User: An aspartate in a strongly acidic loop marks this site on the tail terminator from Caudoviricetes. I have an 81-residue minibinder whose first helix lies against that loop, while its second helix also crosses the neighbouring strands.

Target sequence: MAEIQDDTKIYPILSELSACLCNEVGERSCFCGIIVGNDIPLEYAGLECESQVGYVRLISAYPSVDFPEQDATASCVSLMAYSIAVGIVRVWDNTDEDGGPRAAEDVIELSRLMLADMAVIRRTIQCCFGDKFEDIEYIVGAYTPLSGVQGVAGGEQLVTIQERF

Starting binder: SEEKEELIKYLQRLQYNVAKFEINLGKTQAELAALEASGDTSLDASRMIMLLKVSILFFKRKIKKLKEKVEEVKEQIAALS

Co-folded model of the target and the binder:
Amino acid sequence: MAEIQDDTKIYPILSELSACLCNEVGERSCFCGIIVGNDIPLEYAGLECESQVGYVRLISAYPSVDFPEQDATASCVSLMAYSIAVGIVRVWDNTDEDGGPRAAEDVIELSRLMLADMAVIRRTIQCCFGDKFEDIEYIVGAYTPLSGVQGVAGGEQLVTIQERF
Amino acid sequence: SEEKEELIKYLQRLQYNVAKFEINLGKTQAELAALEASGDTSLDASRMIMLLKVSILFFKRKIKKLKEKVEEVKEQIAALS
Repeated sequence: MAEIQDDTKIYPILSELSACLCNEVGERSCFCGIIVGNDIPLEYAGLECESQVGYVRLISAYPSVDFPEQDATASCVSLMAYSIAVGIVRVWDNTDEDGGPRAAEDVIELSRLMLADMAVIRRTIQCCFGDKFEDIEYIVGAYTPLSGVQGVAGGEQLVTIQERF
Repeated sequence: SEEKEELIKYLQRLQYNVAKFEINLGKTQAELAALEASGDTSLDASRMIMLLKVSILFFKRKIKKLKEKVEEVKEQIAALS
């Protein structure tokens, strides 16, 4: 494959955000890095991941003159809004070895771990990243615990970032 | 024997749980397929697709581990005959 030219606009921002997150959680994570879209590359993080996955994921990018509102303006040079999630997700087996329910103590301990993860994500966005990119307009969105499926526990926080295309 | 009877009860519980997880795997796969076919590009859909894919991996791994345990218990019961 020919030499790849890196994006000079959003990629450096995603890389720094990822570095902020992964400096705190990378050593204890099966994977920590940038994702574009909704696929976690679990086959590369190992099939027996018993720990967490950290990610900075680009969800979408859209033109936005009145940030962060979506705009239908078609222009080669435009202001963009990049919808990004910073997350930590655990493979968490909510059943015991035999497939029965886990002890209540284990569920409570998971809750403590998830709240600690929320604190890491907040520091990543508002302390580490925020200090490095003071001239970038961004909106910190909601932290959302991820639920509704079995075998997964975690949360992610939204960040919408303005940058010129 | 009492030991054999307890192993048979344990085996039945394991087999029940395997069947339960196999049903839930199928439901999860169907939910993912429906969501992907919908064309929904919302944030909520994006999150759910991500979670469903990871959940399917969990179910497959759990079913494999439980089926291995089912076979181990069957061997233990046979050894007591």

How are the variants judged?

Advisor: Every structure and binding outcome here comes from computation, not measurement. Each trial is compared with the parent sequence, meaning the best design so far, and only mutations from a better variant carry forward.

User: What does Y10R/V54I do?

Advisor: It is predicted to improve binding and becomes the parent sequence. On helix 1, Tyr10 hydrogen-bonds to target Asp98, whereas Arg10 forms salt bridges with target Glu97 and Asp98. On helix 2, Val54 touches target Leu42 and Val152; the larger Ile54 trades Leu42 for target Ile40, Val89 and Val91. Charge pairing and fuller hydrophobic packing are both plausible causes.

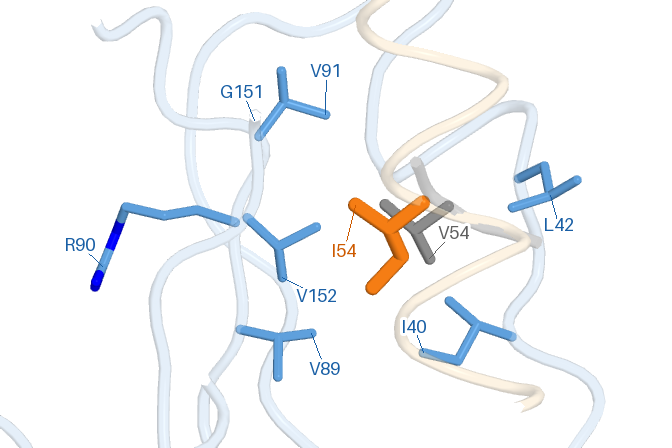
V54I near target Ile40, Val89, Val91 and Val152, with the old side chain gray, the new one orange and target residues blue. Each close-up shows one of several predicted models, with close polar atoms joined by dashes; only those that persist from model to model count as bonds in the text.

User: What about K69A?

Advisor: Predicted affinity is about the same. Binder Lys69 only grazes target Glu97 and Asp98, so alanine probably has little to lose, although binder Arg10 also gives up its bridge to Glu97.

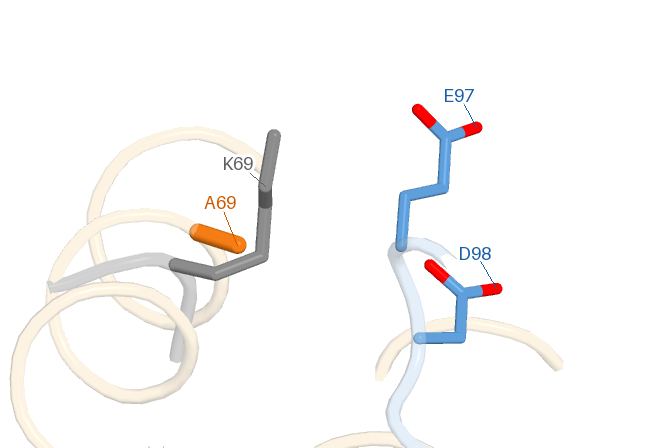
K69A beside target Glu97 and Asp98.

User: How does R10Y/F59Y fare?

Advisor: It is predicted to bind worse. Binder Tyr10 offers target Asp98 a hydrogen bond in place of arginine's salt bridges, while binder Tyr59 rests against target Gln150 just as phenylalanine does. Binder Ile54 also leaves target Val89 and Val91. The missing charge is a likely contributor, but it is not isolated.

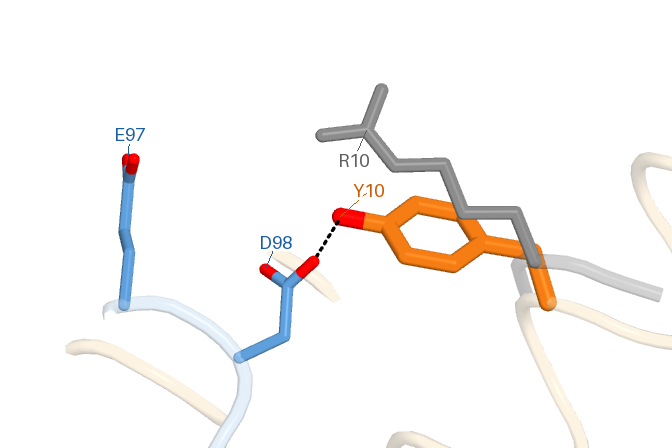
R10Y beside target Glu97 and Asp98.

User: And I54M/K69T?

Advisor: The pair is predicted to be tolerated, without a gain. Binder Met54 keeps target Val89 and Val152, exchanging Ile40 and Val91 for Val53, which suggests that this patch accepts more than one large hydrophobic shape. Binder Thr69 loses lysine's faint contact with the acidic loop.

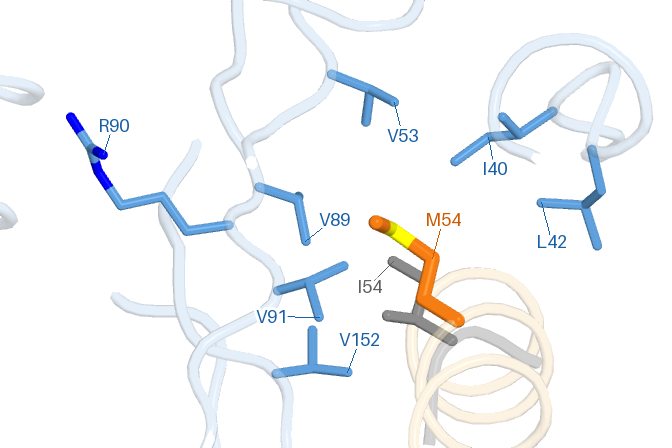
I54M among target Ile40, Val53, Val89, Val91 and Val152.

User: What happens with N17K/K62R?

Advisor: This is a predicted loss. Binder Asn17 hydrogen-bonds to the backbone of target Asp98, and binder Lys62 to target Thr95 and the Asp96 backbone. Both replacements form salt bridges with target Asp93, as Lys62 already does, but those hydrogen bonds disappear and helix 1 loses packing against the loop. Positive charge apparently cannot substitute for a precise fit.

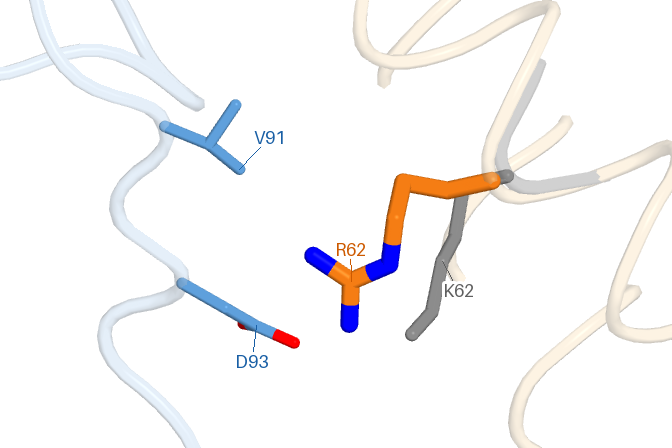
K62R near target Val91 and Asp93, with the old binder laid onto the new pose.

User: What does R47E/L66R give?

Advisor: Predicted affinity is far lower, and the binder cannot be placed reliably, so its new contacts are unknown. In the parent sequence, Arg47 lies over target Thr144 and Leu146 and pairs with Glu156, while binder Leu66 covers target Asp98 and Gly99. Glutamate might repel Glu156, though either mutation could be responsible.

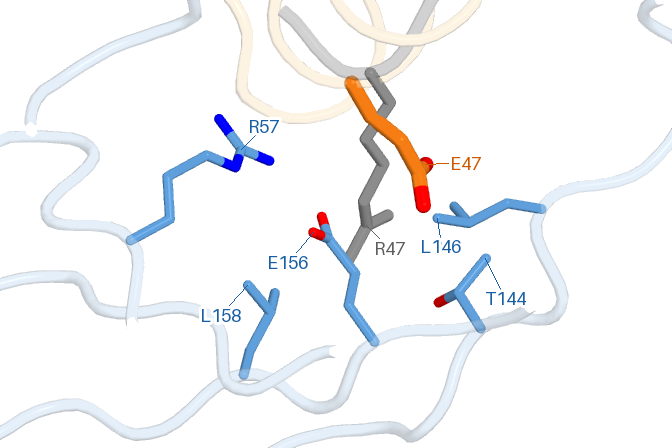
R47E near target Arg57, Thr144, Leu146 and Glu156.

User: How about R10H/N17K?

Advisor: It is predicted to impair binding. Binder His10, shorter than arginine and mostly neutral, has no lasting hold on the target. Binder Lys17 bonds to the backbone of target Glu97 instead of Asp98, and binder Leu14 and Phe21 lose loop contacts. A new bridge from binder Lys64 to target Glu48 seems not to compensate.

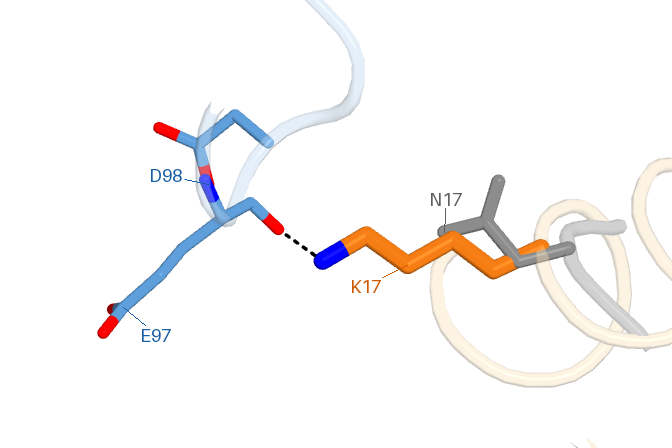
N17K near target Glu97 and Asp98, with the old binder laid onto the new pose.

User: What comes of L43N/L57N?

Advisor: Predicted binding hardly changes. Binder Asn43 gives up leucine's contact with target Ile59, stays against Leu158 and hydrogen-bonds to Ser83. Binder Leu57 touches target Val91, whereas Asn57 merely brushes target Leu42. New polar bonding may offset the lost packing.

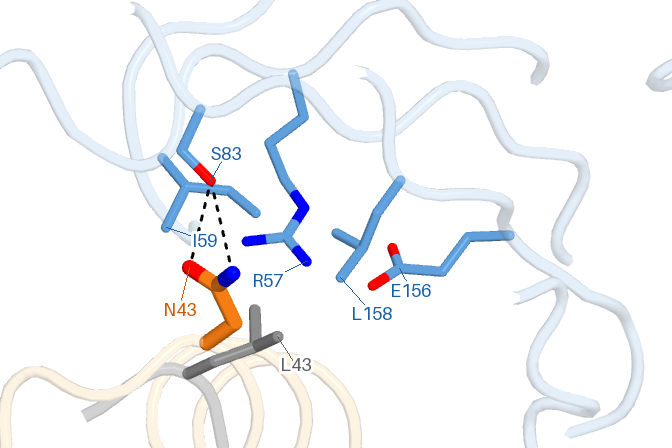
L43N near target Ile59, Ser83 and Leu158.

User: And K69R?

Advisor: It is predicted to be neutral. Binder Arg69 turns lysine's glancing contact into packing and a salt bridge with target Glu97. Exposed salt bridges often add little because water competes for the charges, which may apply here.

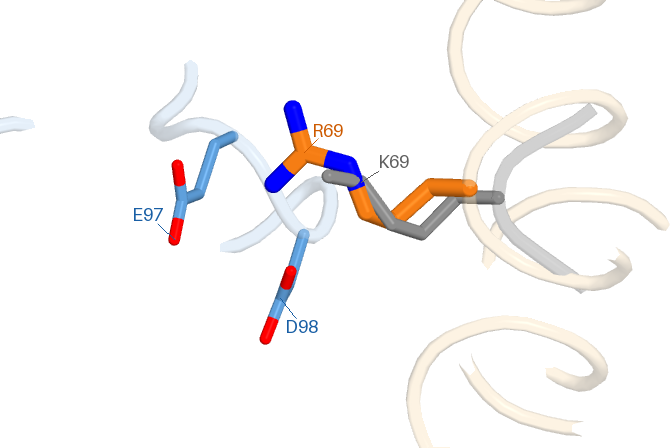
K69R beside target Glu97 and Asp98.

User: What does E5A/K9R do?

Advisor: It leaves predicted affinity essentially unchanged. Neither of these helix 1 positions engages the target steadily, before or after mutation.

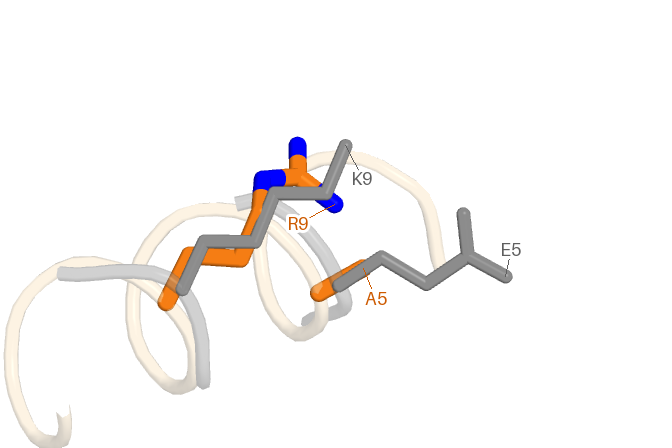
E5A/K9R, with no target residue close enough to draw.

User: How does F21Q compare?

Advisor: It is predicted to be damaging. The ring of binder Phe21 lies against target Thr95 and Gly99, while glutamine finds no stable partner. Binder Arg10 and Leu14 also lose packing with target Asp98, and binder Asn17 loses its backbone hydrogen bond. The ring therefore seems to help seat helix 1 along the loop.

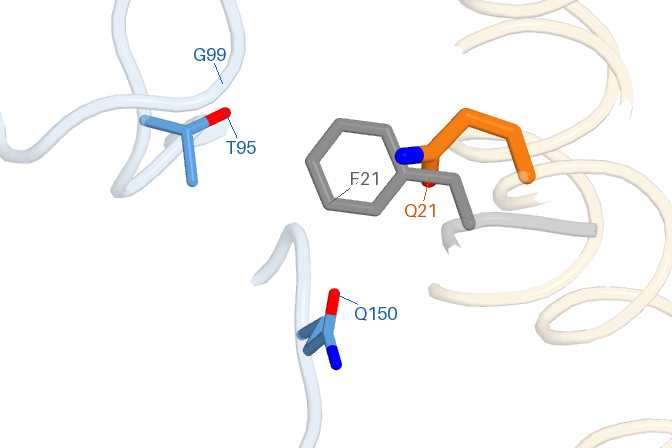
F21Q near target Thr95, Gly99 and Gln150.

User: What about F59N/L66R?

Advisor: Predicted affinity is lower. Binder Phe59 sits against target Gln150, which Asn59 only skims. Binder Arg66 replaces leucine's packing against target Asp98 and Gly99 with hydrogen bonds to the Asp96 and Glu97 backbone, while binder Arg10 and Asn17 lose loop contacts. The new bonds may come at the expense of more useful ones.

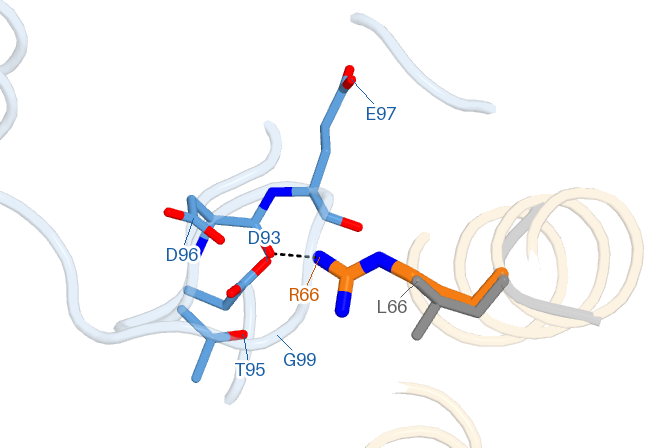
L66R near target Asp96, Glu97 and Gly99, with the old binder laid onto the new pose.

User: And F58K?

Advisor: This is a large predicted loss, with no dependable model of the complex. Binder Phe58 nestles among target Val91, Asp93, Gln150 and Gly151. A flexible, charged lysine presumably cannot replace that broad ring, even with an aspartate nearby.

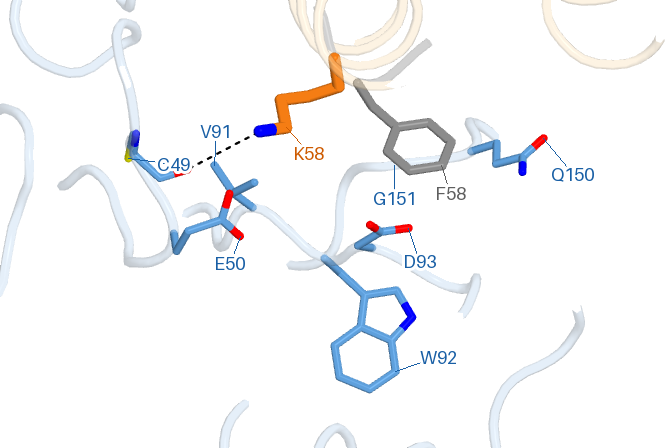
F58K among target Val91, Asp93, Gln150 and Gly151.

User: What is the outcome for R10Y/R61N?

Advisor: It is predicted to bind worse. Binder Tyr10 again lacks the salt bridges to target Glu97 and Asp98. Binder Arg61 reaches the backbone of target Cys49, but the shorter Asn61 only grazes target Leu47. Both trials that restore Tyr10 are predicted losses, which points toward arginine without proving its role.

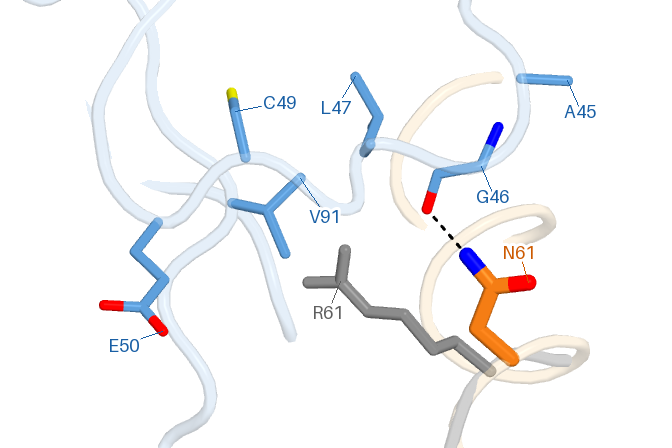
R61N near target Gly46, Leu47 and Cys49.

User: How does F21Y fare?

Advisor: It is predicted to be advantageous and joins the parent sequence. Binder Tyr21 no longer touches target Thr95, but keeps a ring against Gly99 and adds a hydrogen bond to its backbone. Glycine leaves the main chain accessible, which probably suits a ring tipped with a hydroxyl. Binder Arg61 also gains a bridge to target Glu48 and a bond to the Leu42 backbone.

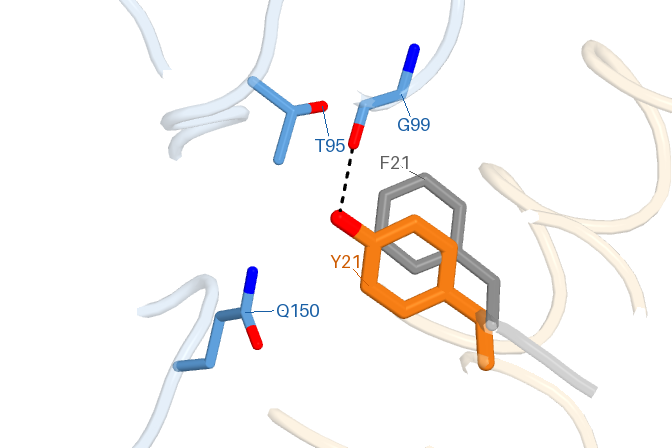
F21Y near target Thr95, Gly99 and Gln150.

User: What happens with R10E/L52V?

Advisor: It is predicted to impair binding severely. Binder Glu10 loses arginine's hold on target Glu97 and Asp98, the pose shifts, and binder Arg13, Leu14 and Asn17 lose interactions with Asp98. Binder Val52 meets target Val149 more fully than leucine does, so repulsion from the acidic loop is the likelier cause.

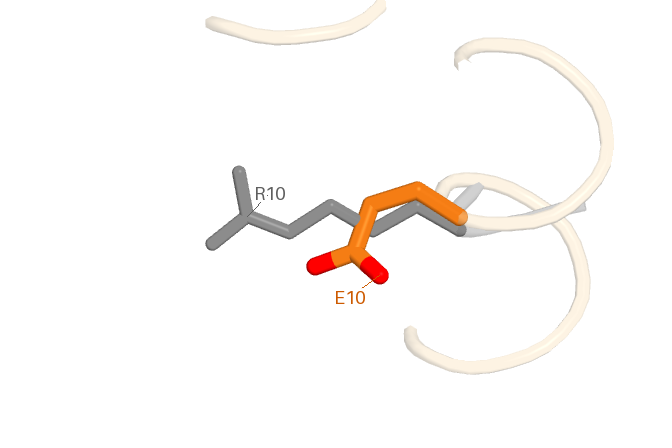
R10E, with the old binder laid onto the new pose and no target residue close enough to draw.

User: And R10K/R47V?

Advisor: It is predicted to bind far worse, and no trustworthy pose emerges. Binder Lys10 retains a positive charge, whereas Val47 cannot make arginine's salt bridge to target Glu156. Both trials that replace binder Arg47 give large predicted losses, although each includes another mutation.

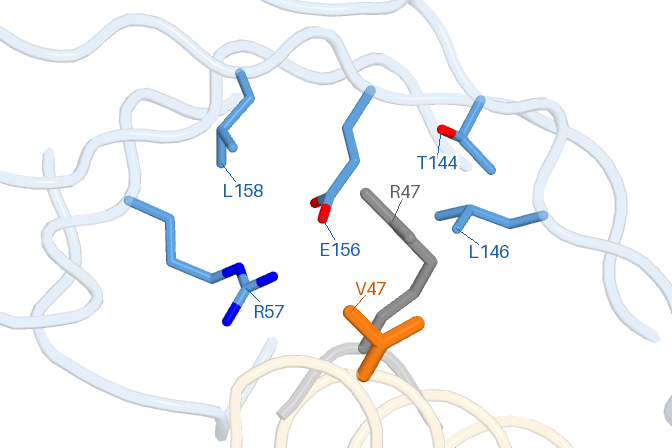
R47V near target Thr144, Leu146 and Glu156.

User: What does L43I/L51V do?

Advisor: It brings a predicted gain, and both mutations are kept. Binder Ile43 retains leucine's contact with target Ile59 and adds Leu158. Binder Val51 touches the same target residues as Leu51: Leu146, Val149 and Val152. Nearby, binder Arg47 gains packing against target Glu156, and binder Met50 against target Tyr55. The beta-branched side chains may let helix 2 settle better on the strands, but neither can be credited alone.

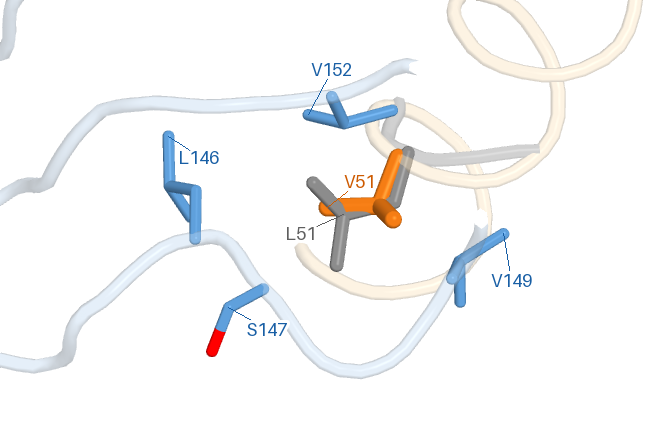
L51V near target Leu146, Val149 and Val152.

User: Which design ranks best overall?

Advisor: The one carrying Y10R/F21Y/L43I/L51V/V54I. It is predicted to bind far better than the start, and its interface is modelled with confidence.

Final binder: SEEKEELIKRLQRLQYNVAKYEINLGKTQAELAALEASGDTSIDASRMIMVLKISILFFKRKIKKLKEKVEEVKEQIAALS

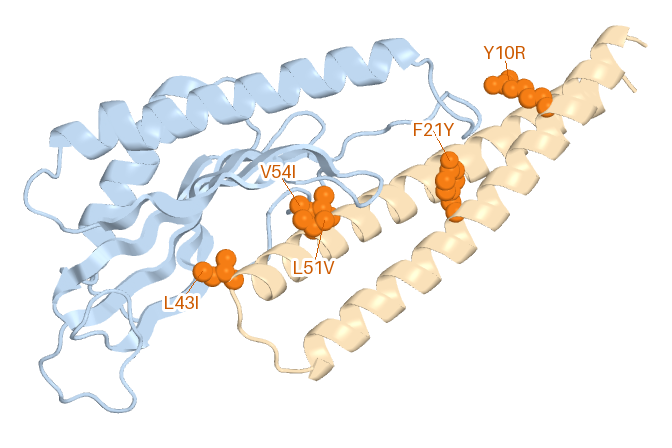
The whole final complex, with the target pale blue, the binder pale orange and side chains that differ from the start as orange spheres.

User: What does this target want from a binder?

Advisor: At the acidic loop, the predictions favor positive charge combined with a close fit to the backbone. Binder Arg10 faces target Glu97 and Asp98, and an aromatic ring at binder position 21, preferably tyrosine, covers target Gly99. Binder Asn17, Lys62 and Leu66 appear worth keeping, though the evidence comes from paired mutations.

Along helix 2, they favor Phe58, Arg47 opposite target Glu156, and fitted hydrophobic side chains against the strands: Ile43 together with Val51, and isoleucine or methionine at 54. Binder Phe59 and Arg61 may also contribute. Binder positions 5, 9 and 69 are indifferent to the mutations tried, and 43 and 57 tolerate asparagine together.

The predictions argue against removing the rings at binder positions 21 and 58, and, less directly, against an acid at 10 or any loss of Arg47. They also discourage adding basic side chains near the loop at the cost of existing hydrogen bonds and packing.